The target was biotin synthase (radical SAM core domain) from Nitrobacter hamburgensis: NHVETANLLSIKTGGCPEDCGYCSQSAHYDSGVKATKLMDREAVIETARRARDAGASRFCMAAAWRNPKDRDLDRVCDMVSAVKELGLETCATLGMLTPDQARRLHDAGLDFYNHNVDTSPEFYGNIITTRTMQDRIDTLAHAREAGLKVCCGGIIGLGEQVGDRLGMLMLLANLPAHPESVPINMWNEVKSVPVNDTAERPDPIALVRMIAVARIMMPR

The starting design was a 66-residue minibinder: MTVKEVKELGKKLKPILKELGAEQRAEMPDGAIVEFDLDTDKLINLNPEAEPDQEIKFLQLTYTRR

Predicted structure:
């Protein structure tokens, strides 16, 4: 079996100060997701070891942050290094990064940084007001400049039109370097978040169509 | 879509996506990676108390080249 597998561990959930209208992690909405503290290093390592033993080749760590505090980043860097020593490819999603933070993650052994743009520039402000599209683009640039590979994609089913889906892909295709990974998420419903009240639910076919277009726009 | 339906969709789509990746990779330099990954488990992990008939929150399909 050639297929690489990835495991995602939420190393910190809930309490995110962002107001993203689809997100169960946001402190602005009562989605039922409880805020947790950052996991202990040893718990992360044990989870990563189990994932490796079960055949995973990549281990991803996500924290529900607007941006990491430096003390928390130190802890995450220790986690990244430990996971890398297990022989796993490493990925993280920690919110916005400064150039120095991106370099520290790279130096700790991080292979990929995941930072989505979510939607088209034109639709973005309808969903998110606590950070701008430019803030996201800046973090992508910081990650790339630090030598990290980039995972960058978006979400459908937020009330956007098909043109917004294409506009999001055009944004990615026009970045100075194309993201190595383009994750597209179909939003199906999170109770007690604002998008749930206004958005129509997309068909999974739309997800496949977006990926087909992404392949055409970013073949290499 | 329910957790159960997403898992059934995955059984149908994942082999097709694997073949698509292999076809594209064959047109790229040796050692290249091309993957189309339907990640049903991420949505369940974001919803750890999900039951088979529970509606999922997200379904992710990732296109990777490197």
């Amino acid at each position: 079996n050639h297929v690489e597998t990835a495991n995602l561990l939420s190393i910190k959930t809930g309490g995110c100060p962002e107001d993203c209208g689809y997100c169960s992690q946001s402190a602005h909405y009562d989605s039922g997701v409880k805020a947790t503290k950052l996991m202990d290093r040893e718990a992360v390592i044990e989870t990563a070891r189990r994932a490796r033993d079960a055949g995973a080749s990549r281990f991803c760590m996500a924290a529900a942050w607007r941006n990491p505090k430096d003390r928390d980043l130190d802890r995450v860097c220790d986690m990244v290094s430990a996971v890398k020593e297990l022989g796993l490819e490493t990925c993280a999603t920690l919110g916005m990064l400064t150039p120095d933070q991106a370099r520290r993650l790279h130096d700790a052994g991080l292979d990929f940084y995941n930072h989505n743009v979510d939607t088209s520039p034109e639709f973005y402000g309808n969903i998110i007001t606590t950070r701008t599209m430019q803030d996201r683009i800046d973090t992508l640039a910081h990650a790339r400049e630090a030598g990290l590979k980039v995972c960058c994609g978006g979400i459908i089913g937020l009330g956007e039109q098909v043109g917004d889906r294409l506009g999001m892909l055009m944004l990615l295709a026009n970045l100075p370097a194309h993201p190595e990974s383009v994750p597209i998420n179909m939003w199906n419903e999170v109770k007690s978040v604002p998008v749930n009240d206004t958005a129509e639910r997309p068909d999974p076919i739309a997800l496949v169509r977006m990926i087909a277009v992404a392949r055409i726009m970013m073949p290499r | 879509m329910t957790v159960k339906e997403v898992k059934e969709l995955g059984k149908k789509l994942k082999p097709i996506l694997k073949e698509l990746g292999a076809e594209q990779r064959a047109e790229m330099p040796d050692g290249a990676i091309v993957e189309f990954d339907l990640d049903t488990d991420k949505l369940i992990n974001l919803n750890p108390e999900a039951e088979p008939d529970q509606e999922i929150k997200f379904l992710q399909l990732t296109y990777t080249r490197r």

Every structure and binding outcome described here was predicted by computation rather than measured.

The site was an exposed strand edge of the target, roughly E180 to N188, beside a helix bearing L207, V208, I211, A214 and R215. The binder's fourth strand paired with that edge through backbone hydrogen bonds, while its L59, L61 and Y63 side chains rested against the helix. Just past the strand, binder R65 reached the target loops around P179 and M218. Residue numbers above 66 always belong to the target.

The first candidate combined K57V and R65M, and the predicted verdict was an impaired binder. V57 kept the backbone pairing with target N188 and added contact with V190. M65 stayed paired with E180 but lost arginine's hydrogen bonds to the backbone of P179, M218 and R220. A methionine side chain cannot donate such bonds, a plausible cost, although neither mutation was tested alone. The starting design remained the running best.

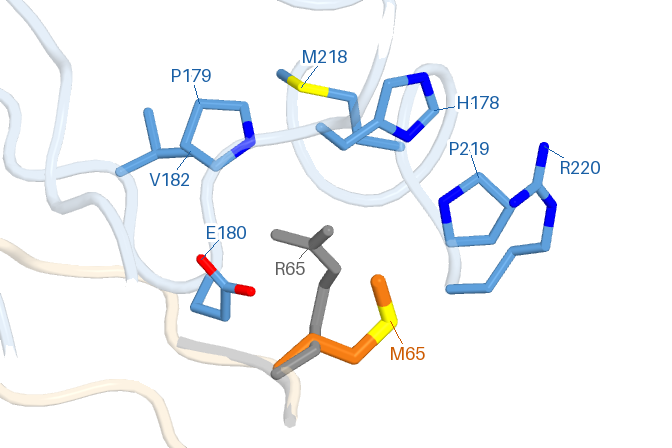
R65M is shown near target P179, E180, M218 and R220, with the old side chain gray, the new one orange and target residues blue. Each close-up shows one of several predicted models, with close polar atoms joined by dashes; the text follows the consensus of the predictions, so the two can differ.

With I56A and T64I, predicted binding went up sharply. A56 made a backbone hydrogen bond to target N188, which isoleucine had only grazed. I64 gave up threonine's hydrogen bond to S181 and sat lightly against the target. The whole binder shifted, bringing L13 and I16 of its first helix onto V208 and its L20 onto I211, while its Q24 lost hydrogen bonds and its F36 left I211. The new hydrophobic packing may explain the gain better than either local change. This candidate became the running best.

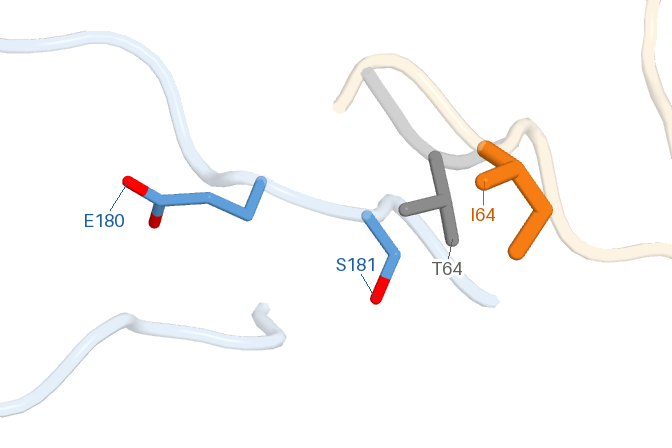
T64I is shown beside target E180 and S181.

The M1Q and N47D candidate was predicted to be a far worse binder than the running best. Binder M1 had made a backbone hydrogen bond to N188, and binder N47 had brushed target E4. An aspartate near that glutamate might be repelled, but the candidate could not be placed reliably on the target, so the cause remained uncertain. Both mutations were dropped.

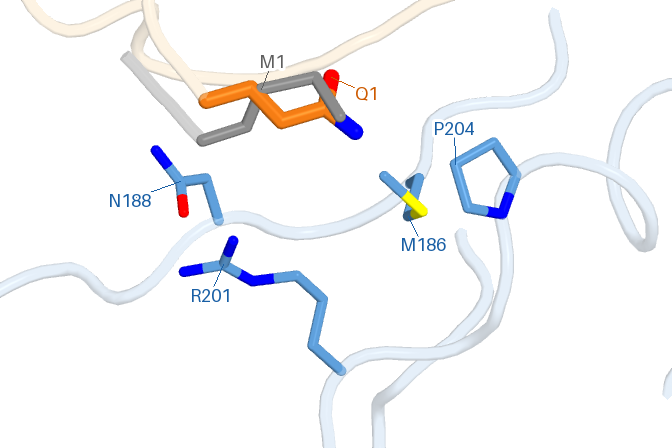
M1Q is shown with target M186, N188, R201 and P204.

When A56Q was modeled, the complex was strongly destabilized. Glutamine kept this loop position's backbone hydrogen bond to N188, so the local contacts did not explain the result. Elsewhere, binder I16 left V208, R66 stopped packing against E180, and R65 traded R220 for E180, suggesting an indirect effect on how the binder sat. Alanine stayed.

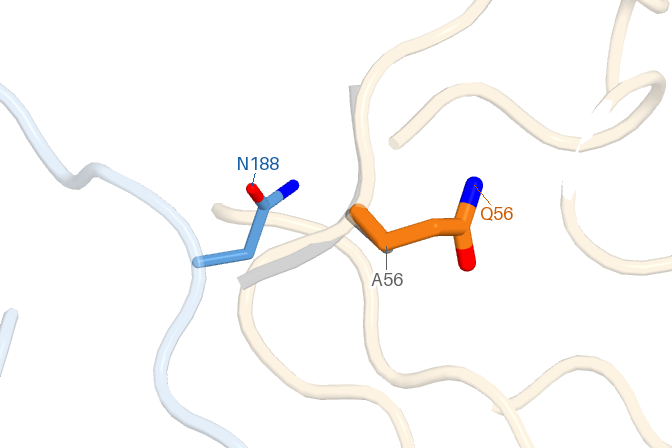
A56Q is shown next to target N188.

In silico, N45D with I64T lowered the expected affinity greatly. N45, on the binder's third strand, had rested against target A6 and hydrogen-bonded to target N7, whereas aspartate held no lasting contact. T64 regained its bond to S181, but binder L13 left V208 and Y63 lost its hold on R220. Recovering a hydrogen bond evidently did not offset the other changes, and the pair was discarded.

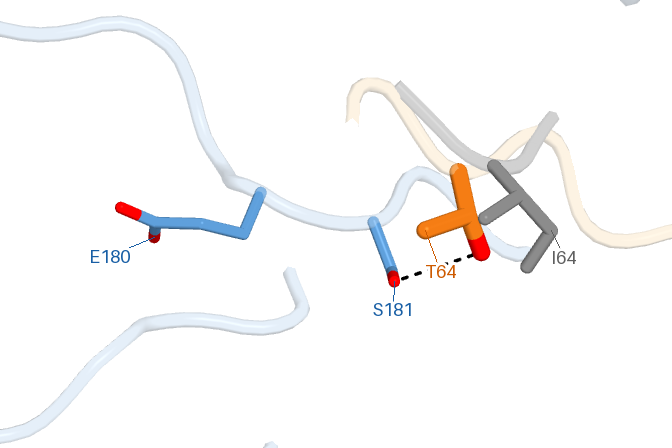
I64T is shown beside target E180 and S181.

Following Q60Y and T62A, the target was predicted to be bound far more weakly than by the running best. On the binder's pairing strand, Q60 had touched P183 and hydrogen-bonded to N185; tyrosine merely lay against N185. A62 still reached P183, while binder R65 lost packing against P219 and R220. Glutamine's amide probably suited the target asparagine better than a ring did, though T62A may have shared the blame. Neither was kept.

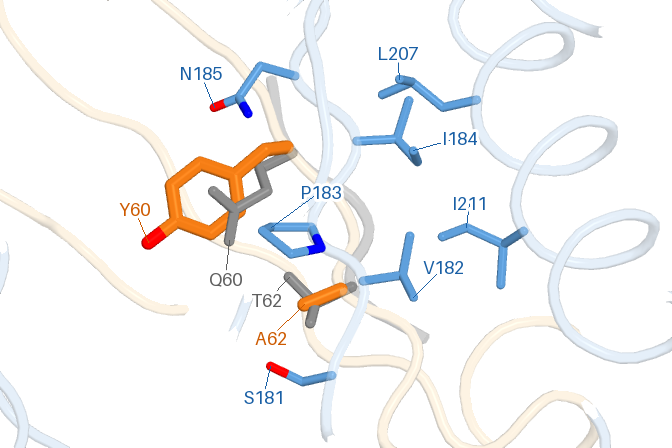
Q60Y and T62A are shown along target S181 to N185, with L207 and I211.

For I33M with N45D, the computed verdict was an impaired binder. Position 33, on the binder's second strand, touched target L8 with either side chain. D45 again lost the contacts with target A6 and N7, and binder R66 stopped packing against E180. Both candidates carrying D45 had now lost ground, which cast suspicion on the aspartate without isolating it. The running best stood.

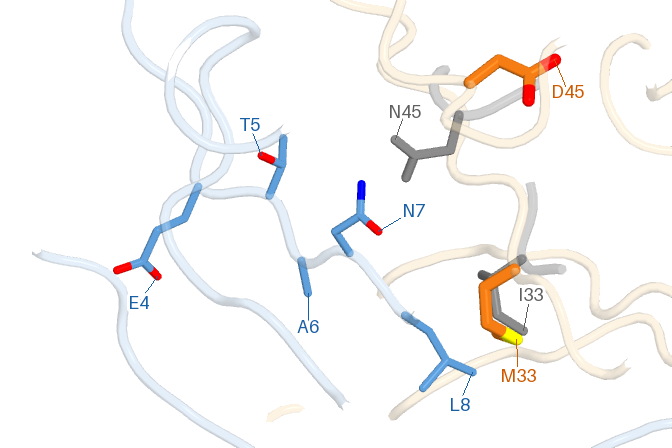
N45D and I33M are shown with target E4 through L8.

With N45H and Y63D, predicted binding went down steeply, and no dependable bound arrangement emerged. Binder Y63 had nestled among V182, I211, A214, R215, M218 and R220, hydrogen-bonding to the backbone of the last two. Aspartate is too short to fill that space, and its charge is costly to bury. That seemed the likelier cause, although histidine also replaced the asparagine that had bonded to target N7. Both mutations were rejected.

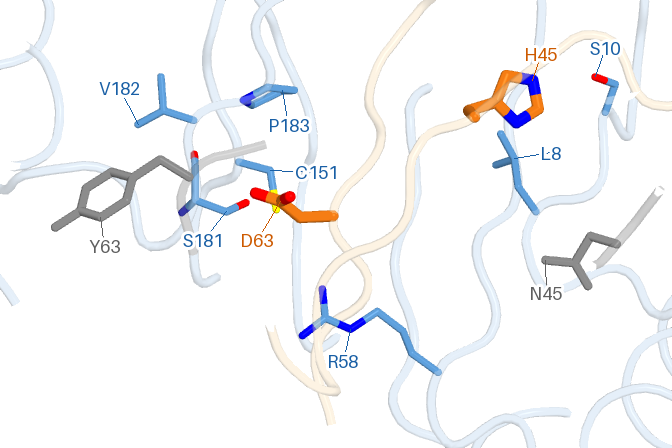
Y63D and N45H are shown with the variant laid onto the earlier design's pose, near target L8, S10 and S181 to P183.

The L38K and P48A candidate was a much poorer predicted binder than the running best. Binder loop position 38 had no persistent target contact before or after, and A48 lost only proline's faint touch on target H2 and E4. Binder L46 gained packing against target N7, L8 and L9, while binder I16 left V208. These contacts hardly explained so large a drop; lysine may have disturbed the binder's own fold. The candidate was set aside.

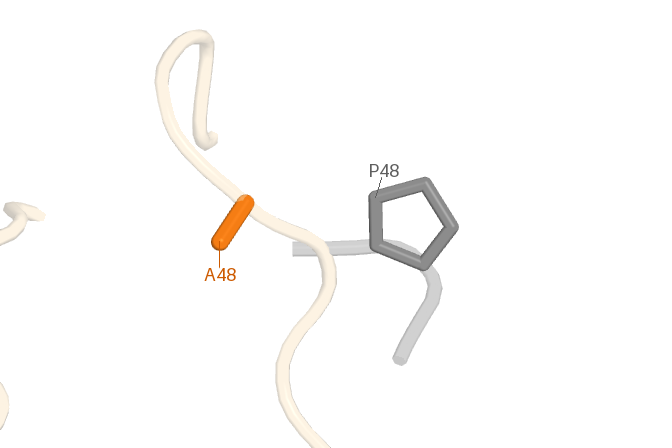
P48A is shown with the old binder laid onto the new pose and no target residue close enough to draw.

When K42E and A56I were modeled, the complex was stabilized. Position 42, on the binder's third strand, made no sustained target contact with either charge. The restored I56 kept the backbone hydrogen bond to N188 and now also packed against that residue, as neither alanine nor glutamine had. That fit could account for the gain, though the charge reversal might have contributed. Both mutations joined I64 in the running best.

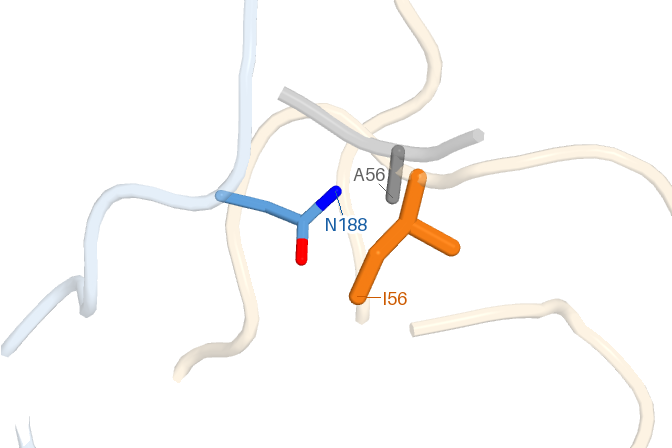
A56I is shown next to target N188.

In silico, M1V with L61V cut the expected affinity severely. Binder V1 kept the backbone bond to N188 and added packing there. V61 remained paired with I184 and still touched L207 and I211, but no longer reached V208. Valine is one carbon shorter than leucine, so a gap against the target helix was a reasonable, if unproven, explanation. Neither mutation was carried forward.

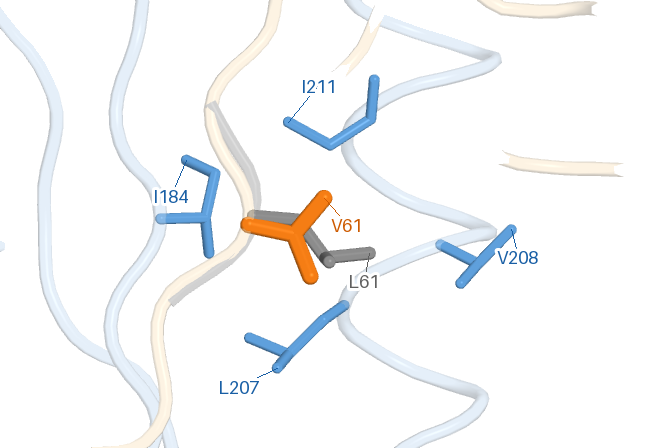
L61V is shown among target I184, L207, V208 and I211.

Following L20F and G21Y, the target was expected to be held much less well than by the running best. L20, on the binder's first helix, had covered I211 and A212, whereas phenylalanine kept only A212. Y21, like the loop glycine before it, only skimmed the target. Binder Y63 lost its contacts with R220, which R66 now touched, and L59 left P204. The added bulk may have pushed the binder out of position, and both mutations were dropped.

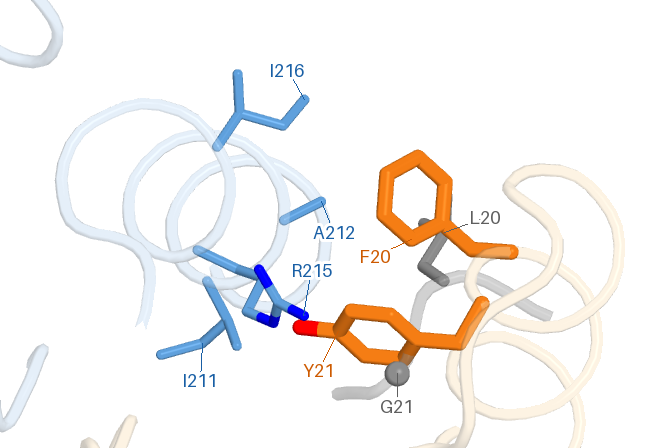
L20F and G21Y are shown with the old binder laid onto the new pose, near target I211, A212, R215 and I216.

For P48G alone, the predicted verdict was an improved binder. Glycine itself only grazed target E4 and T5, where proline had lacked a stable contact. However, nearby binder L46 formed backbone hydrogen bonds with target N7 and L8, and R65 gained packing against E180. Replacing rigid proline with flexible glycine probably let the binder's third strand pair with the target's N-terminal segment. This candidate became the running best.

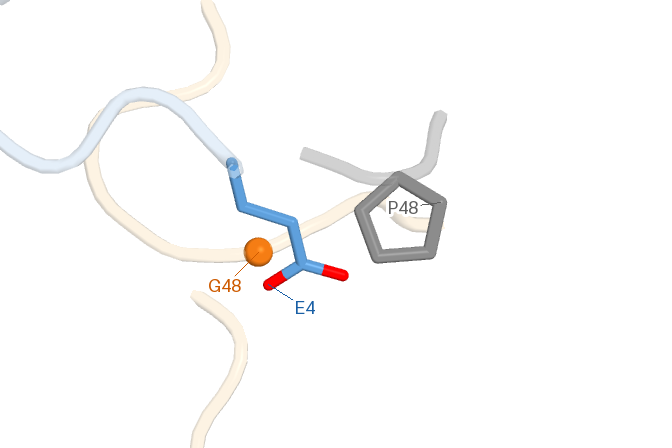
P48G is shown with the old binder laid onto the new pose, near target E4.

With M1N and E19D, predicted binding stayed about where it was. Binder N1 lost the backbone bond to N188 and only brushed it and M186. D19, in the first helix, kept the bond to R215, which used the binder's backbone and so presumably tolerated a shorter side chain. The running best was retained.

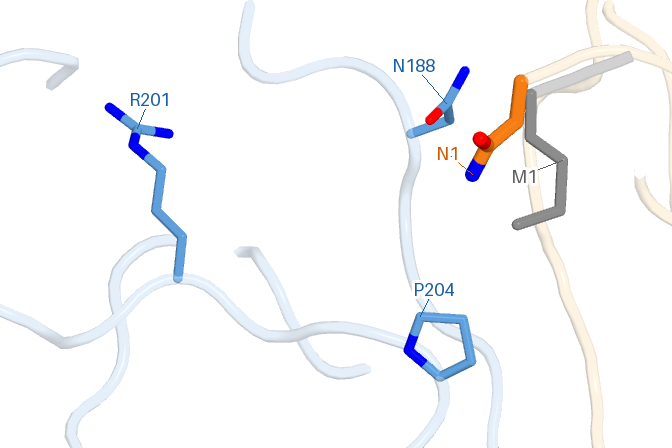
M1N is shown with target N188, R201 and P204.

The E55A candidate was predicted to be about as good a binder as the running best. This loop glutamate had made only glancing contact with target N188, and alanine made none that lasted, so there was apparently little to lose. The mutation was not adopted.

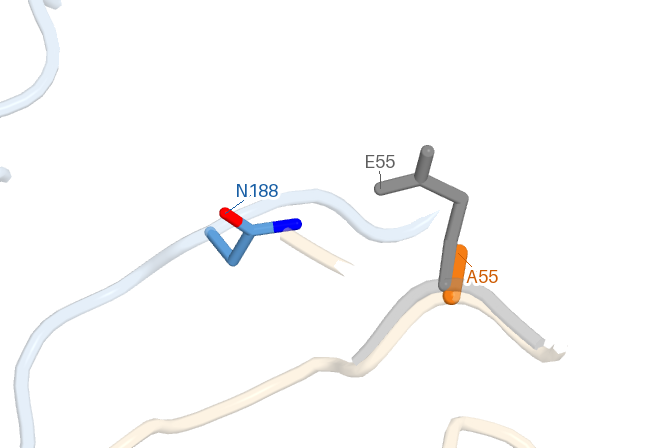
E55A is shown next to target N188.

The best design overall carried K42E, P48G and T64I, and was predicted to bind far better than the start, with a confidently modeled interface: MTVKEVKELGKKLKPILKELGAEQRAEMPDGAIVEFDLDTDELINLNGEAEPDQEIKFLQLTYIRR

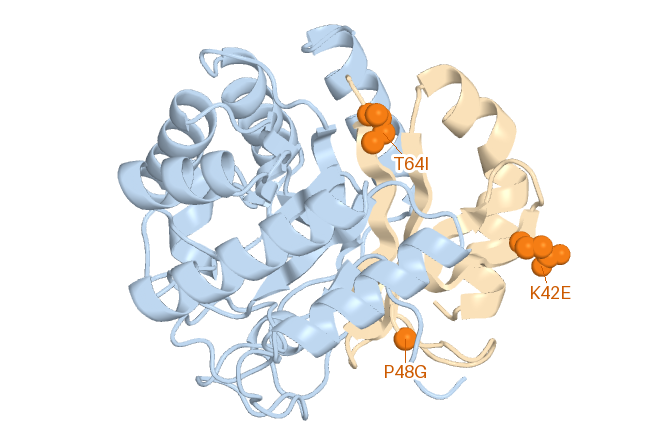
The final complex is shown with the target pale blue, the binder pale orange and the side chains that differ from the start as orange spheres.

The predictions favored a binder strand paired along target E180 to N188, with side chains matched to the surfaces on either side. Leucines at binder positions 59 and 61 met the hydrophobic helix face, and Y63 supplied both a large ring and hydrogen bonds. F58 lay against W187, Q60 offered an amide to N185, and R65 donated hydrogen bonds to the target's loop backbone. Around this core, the favored design had isoleucines at 56 and 64, leucines at 9, 13 and 20 against the target helix, and a flexible glycine at 48 near the pairing with target N7 and L8.

The predictions disfavored glutamine at binder position 56. Less certainly, because the mutations came in pairs, they also argued against aspartate at 45, 47 or 63, a shorter side chain at 61, aromatic bulk at 20, 21 or 60, lysine at 38, and the loss of arginine at 65.